# Substitutions in a minibinder against a PqqD family protein

The target is a PqqD family protein from unclassified Theionarchaea, possibly a single domain of it: MNEKVLMEITVPDNIILRDEVDHDMVLAFNNATQDLIVIKGRSRCLLLEVLAHKRITDALLKKMYEGMSQQFFEEDIDSETWNSEVLQFIMGLHEEGFLIVE

The starting binder has 85 residues: MKPKIERKKDDGKVSLRLRPDGNVILYGDNSPEEVAEFFPDAIDFLKELLEEEEDEEQKERLRKKVEIAEKAKKLFLEEVEEEEQ

Co-folded model of the target and the binder:
């Protein structure tokens, strides 16, 4: 009913993450390729929330939309557009080898 | 090996990337202050990974990564100083 799982998210063993709260950034290092990326701001918050729940559901997307709208003071972005952007962000990290998506 | 700084448009995903080849990619309009914060944190992170790594081959890869990151930091700071003059 209400908890259709859209994606299940895990961090591959070769990916090491560090959250630098003081600078509002997450560092992600691929130990196999030596590629290092930095994710900040709204994208950092999205990533951390997804990783805490491991499963992206309609309920999680709604929770994040409501919380992020308050925190980032976004213009009138509708929830469908926002949901699409969240999923595209996660799929992008998956395509680059930083996340496993099932 | 000498790092290069590339600038690309914000793609909504990543703010900065240190590539395996030593090139640095800056996405969007990160301020010099924001970029300057990335390098110390990234270098400290890599140094901690180096200390924890037990495989000697992987330790050598991490040593080189730290070295390249230090050089990229220096290159970035020099470019900022030149642009501000």
């Amino acid at each position: 009913m209400n908890e259709k799982v859209l994606m299940e998210i895990t961090v591959p063993d070769n990916i090491i993450l560090r959250d630098e709260v003081d600078h509002d950034m997450v560092l992600a290092f691929n130990n196999a390729t030596q590629d290092l990326i930095v994710i900040k701001g709204r994208s950092r918050c999205l990533l951390l929330e997804v990783l805490a729940h491991k499963r992206i559901t309609d309920a999680l997307l709604k929770k994040m939309y409501e919380g992020m709208s308050q925190q980032f003071f976004e213009e009138d972005i509708d929830s469908e557009t926002w949901n699409s952007e969240v999923l595209q962000f996660i799929m992008g990290l998956h395509e680059e080898g930083f996340l496993i998506v099932e | 090996m000498k790092p290069k700084i590339e600038r690309k448009k914000d793609d909504g995903k990543v703010s900065l990337r240190l590539r395996p080849d030593g090139n640095v990619i800056l996405y969007g309009d990160n301020s010099p202050e924001e970029v300057a914060e990335f390098f110390p944190d990234a270098i400290d992170f890599l140094k901690e990974l180096l200390e924890e790594e037990e495989d000697e081959e992987q330790k050598e890869r991490l040593r080189k990564k730290v070295e390249i990151a230090e050089k990229a930091k220096k290159l970035f700071l020099e470019e900022v100083e030149e642009e501000e003059q």

All structures and outcomes here are computed rather than measured, with each effect judged by comparing how the predicted interfaces score.

1. The first round makes A42E in the binder's first helix, where Ala42 only grazes target Leu27 and Leu36. The variant scores far below the starting design, which remains the parent sequence. Glu42 presses against target Leu36 and Val38, and the likely cost is a carboxylate shielded from water among hydrocarbon side chains.

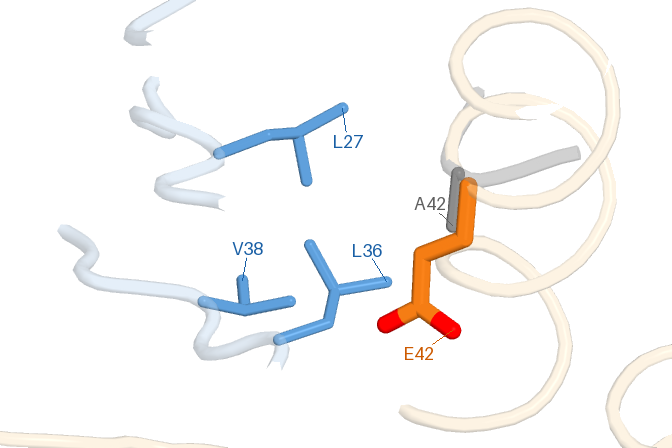
A42E beside target Leu27, Leu36 and Val38, with the old side chain gray, the new one orange and target residues blue. The close-ups each come from a single predicted structure, whose polar contacts are dashed; the text follows the consensus of the predictions, so the two can differ.

2. K13R/L62N changes a loop lysine resting on target Phe89 and a second-helix leucine touching target Phe29. The pair is predicted to be deleterious. Arg13 still reaches Phe89, whereas Asn62 has no lasting contact. Loss of nonpolar packing at position 62 is a plausible cause, although the two effects are not separated.

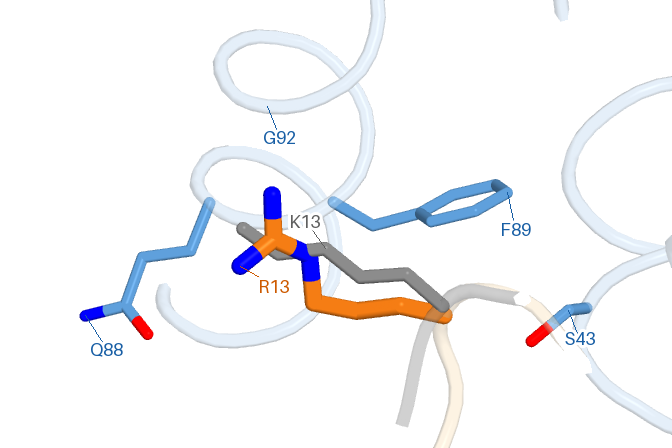
K13R with target Ser43, Gln88, Phe89 and Gly92.

3. In E53Q/R61W, the original Glu53 brushes target Asn31, while Arg61 hydrogen-bonds to the backbone of target Ala32 and lies against Gln34. This variant scores below the parent sequence. Gln53 makes no steady contact, and Trp61 keeps the packing without the hydrogen bond. Binder Gln58 also loses its bond to the Asn31 backbone, suggesting that this target loop needs well-placed donors more than bulk.

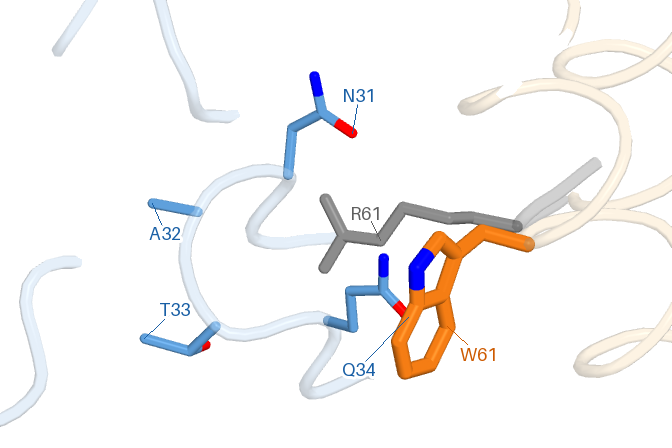
R61W beside the target loop from Asn31 to Gln34.

4. F38Y adds a hydroxyl to a first-helix ring that contacts target Met25, Val38 and Lys40. The substitution is predicted to be neutral and is not kept. Tyr38 retains Met25 and Lys40 but leaves Val38, and binder Glu34 loses its salt bridge to Lys40. New packing between binder Asp41 and target His23 may partly compensate.

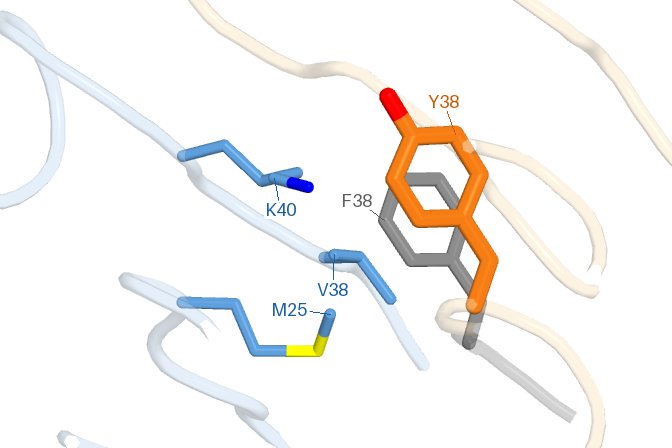
F38Y with target Met25, Val38 and Lys40.

5. R19M/F45Y alters a strand arginine that skims target Gln34 and Asp35, and a first-helix phenylalanine surrounded by target Ile16, Arg18, Leu27, Phe29 and Leu36. The result scores far below the parent sequence. The binder cannot be placed reliably on the target, so there are no new contacts to explain the drop or assign it to either substitution.

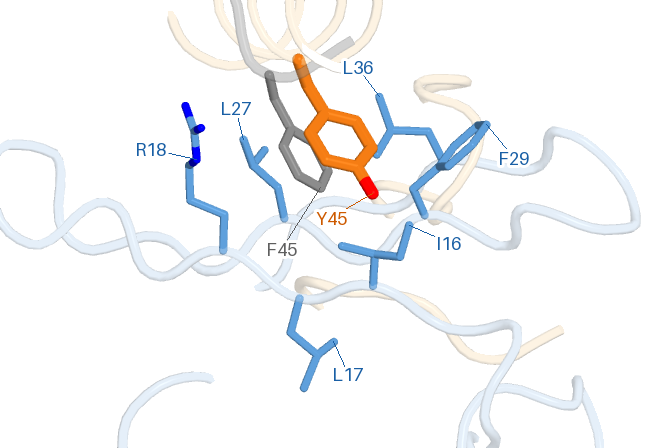
F45Y laid onto the earlier design's pose, among target Ile16, Arg18, Leu27, Phe29 and Leu36.

6. D41N replaces a first-helix aspartate that touches target Glu20 and Met25 and hydrogen-bonds to His23. It scores above the parent sequence and is carried forward. Asn41 lies against His23 and Met25. Because asparagine is nearly the same size as aspartate but uncharged, relief of repulsion from the acidic Glu20 is the likeliest explanation.

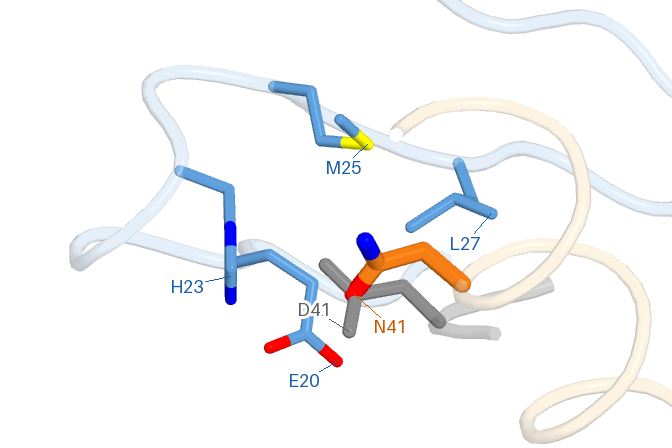
D41N with target Glu20, His23, Met25 and Leu27.

7. R17I/L18I falls in the binder's second strand. Arg17 forms salt bridges with target Asp35 and Glu96 and touches Ile37, while Leu18 meets target Leu36 through both backbone hydrogen bonding and packing. Together the substitutions are predicted to be deleterious. Ile18 preserves both interactions, but Ile17 keeps only Ile37, which points to the missing salt bridges as the probable cost.

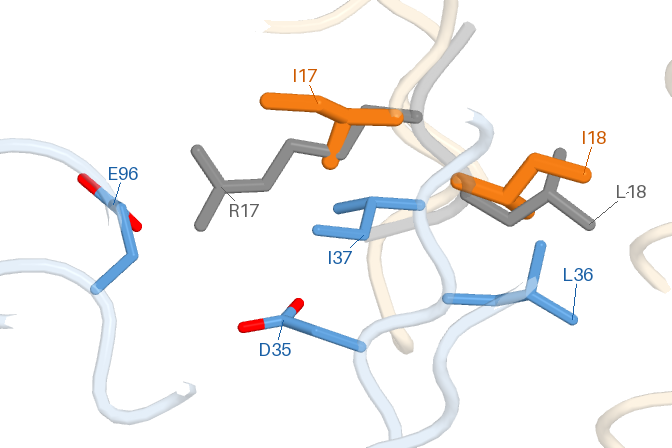
R17I/L18I with target Asp35, Leu36, Ile37 and Glu96.

8. E37G/L49A shortens two first-helix residues: Glu37, which hydrogen-bonds to target His23 and contacts both it and Met25, and Leu49, which covers target Ile16 and Phe29. The variant scores far below the parent sequence. Gly37 has no stable partner, and Ala49 scarcely reaches Ile16. Reduced packing and glycine's poor helix propensity could both contribute.

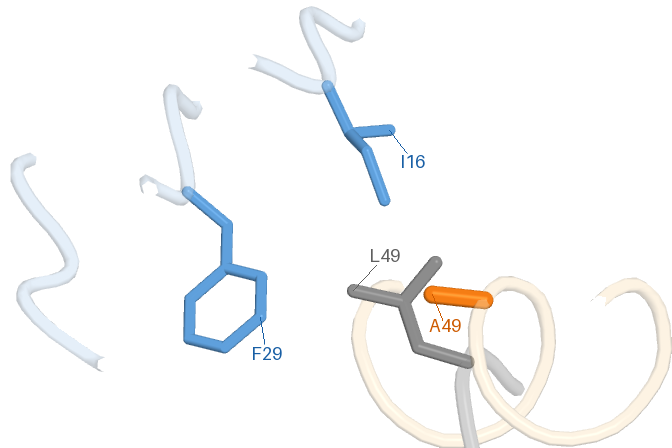
L49A with target Ile16 and Phe29.

9. N30F/Q58E exchanges two amides. Loop residue Asn30 hydrogen-bonds to target Lys40, and Gln58, in the second helix, to the backbone of target Asn31. The combination is predicted to be deleterious. Phe30 finds no regular contact, Glu58 only grazes Asn31, and binder Glu34 loses its salt bridge to Lys40. The lost polar contacts probably matter, as phenylalanine cannot replace an amide as an acceptor, nor glutamate as a donor.

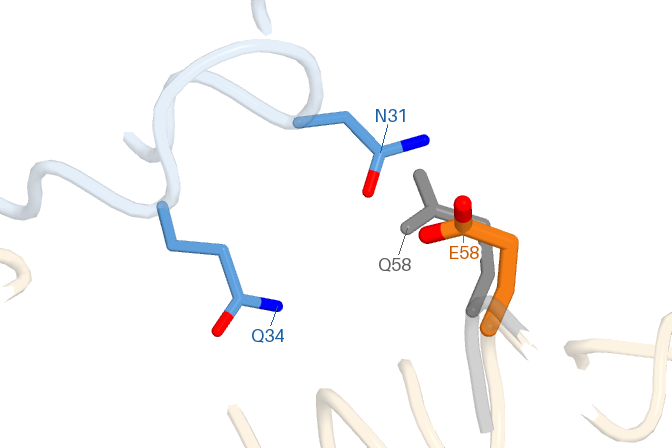
Q58E with target Asn31 and Gln34.

10. P20H/L46S changes a loop proline lying against target Thr33 and Asp35 and a first-helix leucine seated on target Phe29 and Leu36. This round scores far below the parent sequence. His20 makes no sustained contact and Ser46 hardly meets Leu36. The binder also shifts, so that its Ile25 pairs with the backbone of target Leu36 and Val38. One or both original residues may therefore help set the alignment of the two proteins.

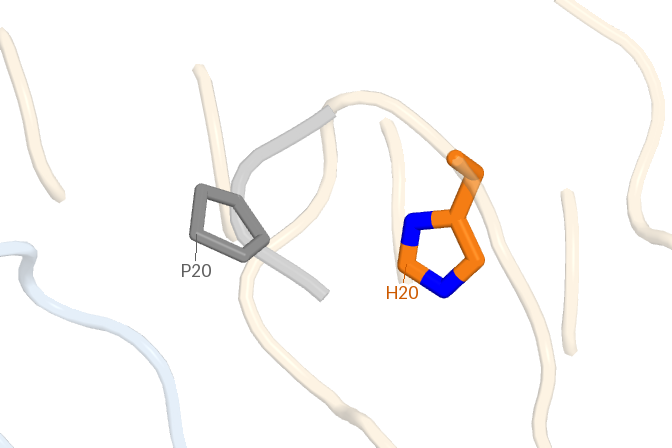
P20H, with the old binder laid onto the new pose and no target residue near enough to draw.

11. K13N/L62Y returns to the lysine on target Phe89 and the leucine on target Phe29. The pair scores below the parent sequence. Both contacts survive, and Asn13 adds a hydrogen bond to target Ser43. However, binder Gln58, Arg61 and Lys65 each lose a contact with the target's Asn31 to Gln34 loop, perhaps because the larger Tyr62 nudges the second helix.

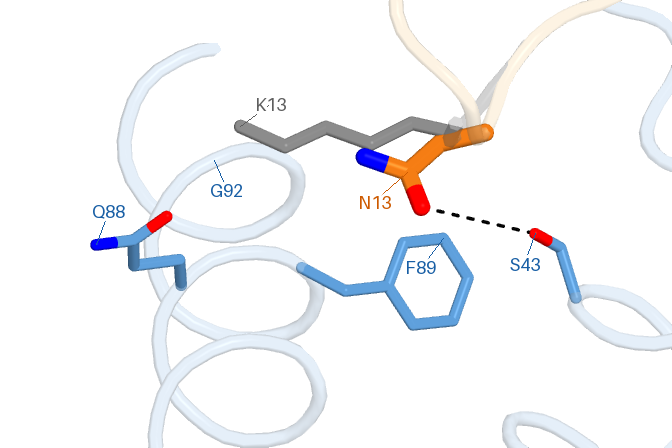
K13N with target Ser43, Gln88, Phe89 and Gly92.

12. V14Y/F45Y places tyrosines at loop residue Val14, which touches target Ile37, and at Phe45, in the largely nonpolar patch around target Leu27 and Phe29. The change is predicted to be deleterious. Tyr14 extends its reach to target Ile39 and Leu93, and Tyr45 keeps its packing and hydrogen-bonds to the backbone of target Ile16. The cost of burying a hydroxyl may outweigh these gains, as may the contacts lost from binder Glu34 to target Lys40 and from binder Phe38 to target Val38.

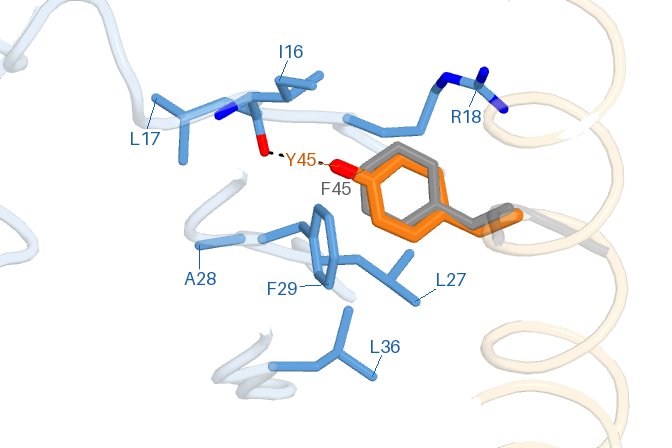
F45Y among target Ile16, Arg18, Leu27, Phe29 and Leu36.

13. K13G/N41F replaces the lysine resting on target Phe89 and the asparagine beside target His23 and Met25. The pair is predicted to be beneficial, and the variant becomes the parent sequence. Gly13 takes over from binder Gly12 in making a backbone hydrogen bond to target Ser43, while Phe41 spreads across target Glu20, His23 and Met25. A broad, uncharged ring may cover this surface better, and glycine may let the loop settle, but neither can be credited alone.

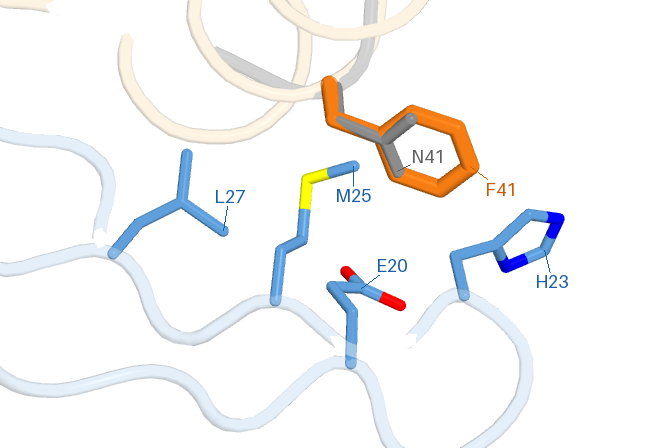
N41F with target Glu20, His23, Met25 and Leu27.

14. G13N/S15Y enlarges two residues that hydrogen-bond through their backbones, Gly13 to target Ser43 and strand residue Ser15 to target Val38. It scores below the parent sequence. Asn13 touches target Phe89, and the Ser43 bond returns to binder Gly12. Tyr15 keeps the strand pairing and leans on target Ile39 and Lys40, possibly drawing that lysine away from binder Asn30 and Glu34, both of which lose their bonds to it.

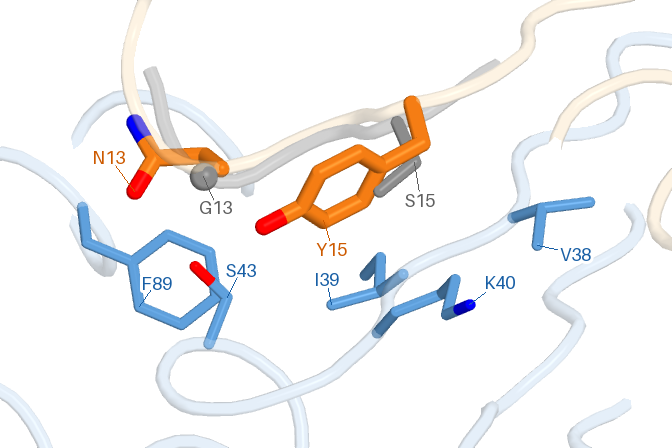
G13N/S15Y with target Val38, Ile39, Lys40, Ser43 and Phe89.

15. V14F/L16I alters the valine on target Ile37 and a strand leucine that both pairs with and lies against target Val38. These substitutions are predicted to be deleterious. Ile16 behaves much like leucine, while Phe14 leaves Ile37 for target Phe89, Leu93 and Glu96, and binder Asn30 releases target Lys40. A compact residue may suit position 14 better, though neither aromatic replacement is tested alone.

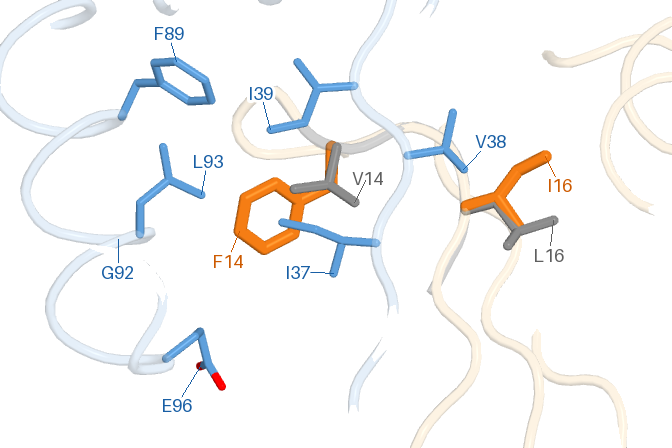
V14F/L16I with target Ile37, Val38, Phe89, Leu93 and Glu96.

16. E34A/E48P replaces two first-helix glutamates, which form salt bridges with target Lys40 and Arg18, respectively. The variant scores far below the parent sequence. Ala34 makes only glancing contact with Lys40, Pro48 has no steady partner, and binder Asn30 loses its bond to Lys40. Beyond the loss of both charge pairs, proline probably strains the helix because it lacks a backbone amide hydrogen.

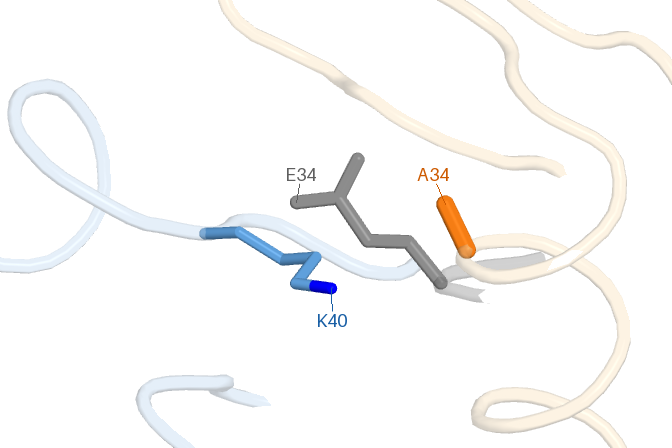
E34A with target Lys40.

17. L18I changes only the strand leucine that pairs with and rests on target Leu36. It scores level with the parent sequence, so Leu18 stays. Ile18 makes the same backbone bond and packing contact. This tolerance suggests that R17I drove the decline in round 7, although the parent sequence has changed since then.

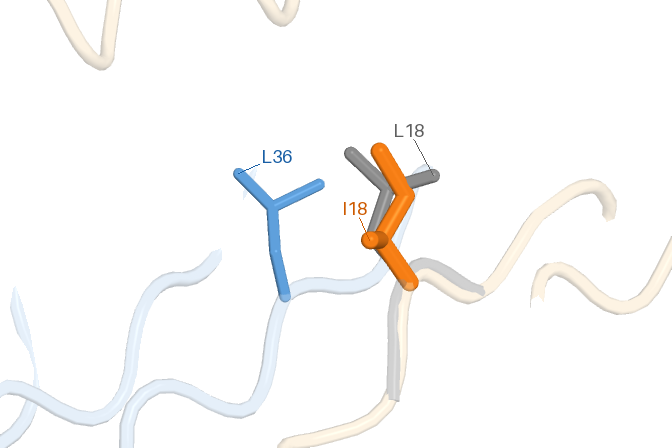
L18I with target Leu36.

18. S15D/F45Y changes the serine paired with target Val38 and the phenylalanine set among target Ile16, Arg18, Leu27, Phe29 and Leu36. The pair is predicted to be strongly deleterious. Asp15 keeps the pairing, touches target Lys40 and bonds to its backbone, while binder Asn30 loses its bond to that lysine. Tyr45 again holds its packing and bonds to the Ile16 backbone. Every variant containing F45Y falls behind, which hints at a poorly tolerated hydroxyl, but each carries a second substitution.

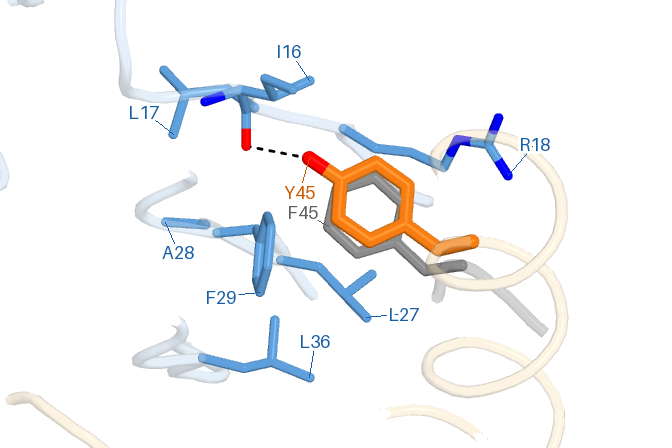
F45Y with target Ile16, Arg18, Leu27, Phe29 and Leu36.

The best design comes from round 13. It scores above the starting design, differs from it by K13G/D41F, and has a confidently predicted interface.

Its sequence is: MKPKIERKKDDGGVSLRLRPDGNVILYGDNSPEEVAEFFPFAIDFLKELLEEEEDEEQKERLRKKVEIAEKAKKLFLEEVEEEEQ

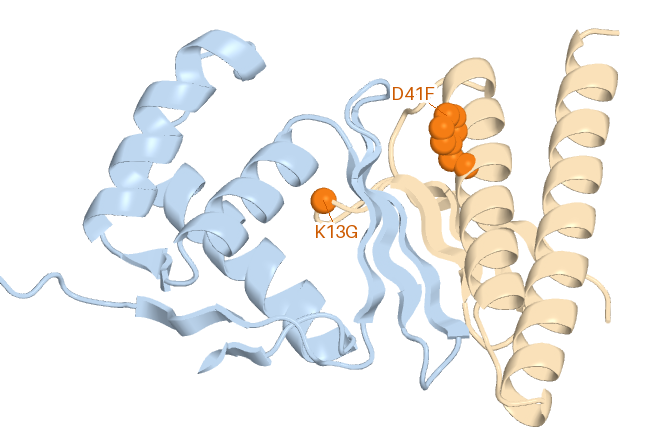
The final complex, with the target pale blue, the binder pale orange and the changed residues, Gly13 and Phe41, marked by orange spheres.

The predictions favor a binder that pairs a strand with the target and covers the neighboring nonpolar surface with helices. Binder positions 15, 16 and 18 supply backbone hydrogen bonds to target Val38 and Leu36, and position 18 accepts either leucine or isoleucine. Binder Phe45, Leu46, Leu49 and Leu62 gather around target Phe29 and appear best kept hydrophobic and near their present size. Position 38 takes phenylalanine or tyrosine. The clearest single gain comes from removing the negative charge at position 41, next to target Glu20, and the best design combines phenylalanine there with glycine at position 13.

Around this core, the predictions favor complementary charges: binder Arg17 with target Asp35 and Glu96, binder Glu34 with target Lys40, and binder Glu48 with target Arg18. Binder Asn30 gives Lys40 a further partner, and binder Gln58, Arg61 and Lys65 offer hydrogen-bond donors to the backbone of the target's Asn31 to Gln34 loop.

The predictions argue most directly against glutamate at position 42 and aspartate at 41. With less certainty, because the evidence comes from paired substitutions, they also disfavor tyrosine at 45, aromatic residues at 14 or 15, replacement of Pro20, smaller residues in place of the helical leucines, and glycine at 37 or proline at 48. Added contacts tend not to help when they displace the polar interactions already in place.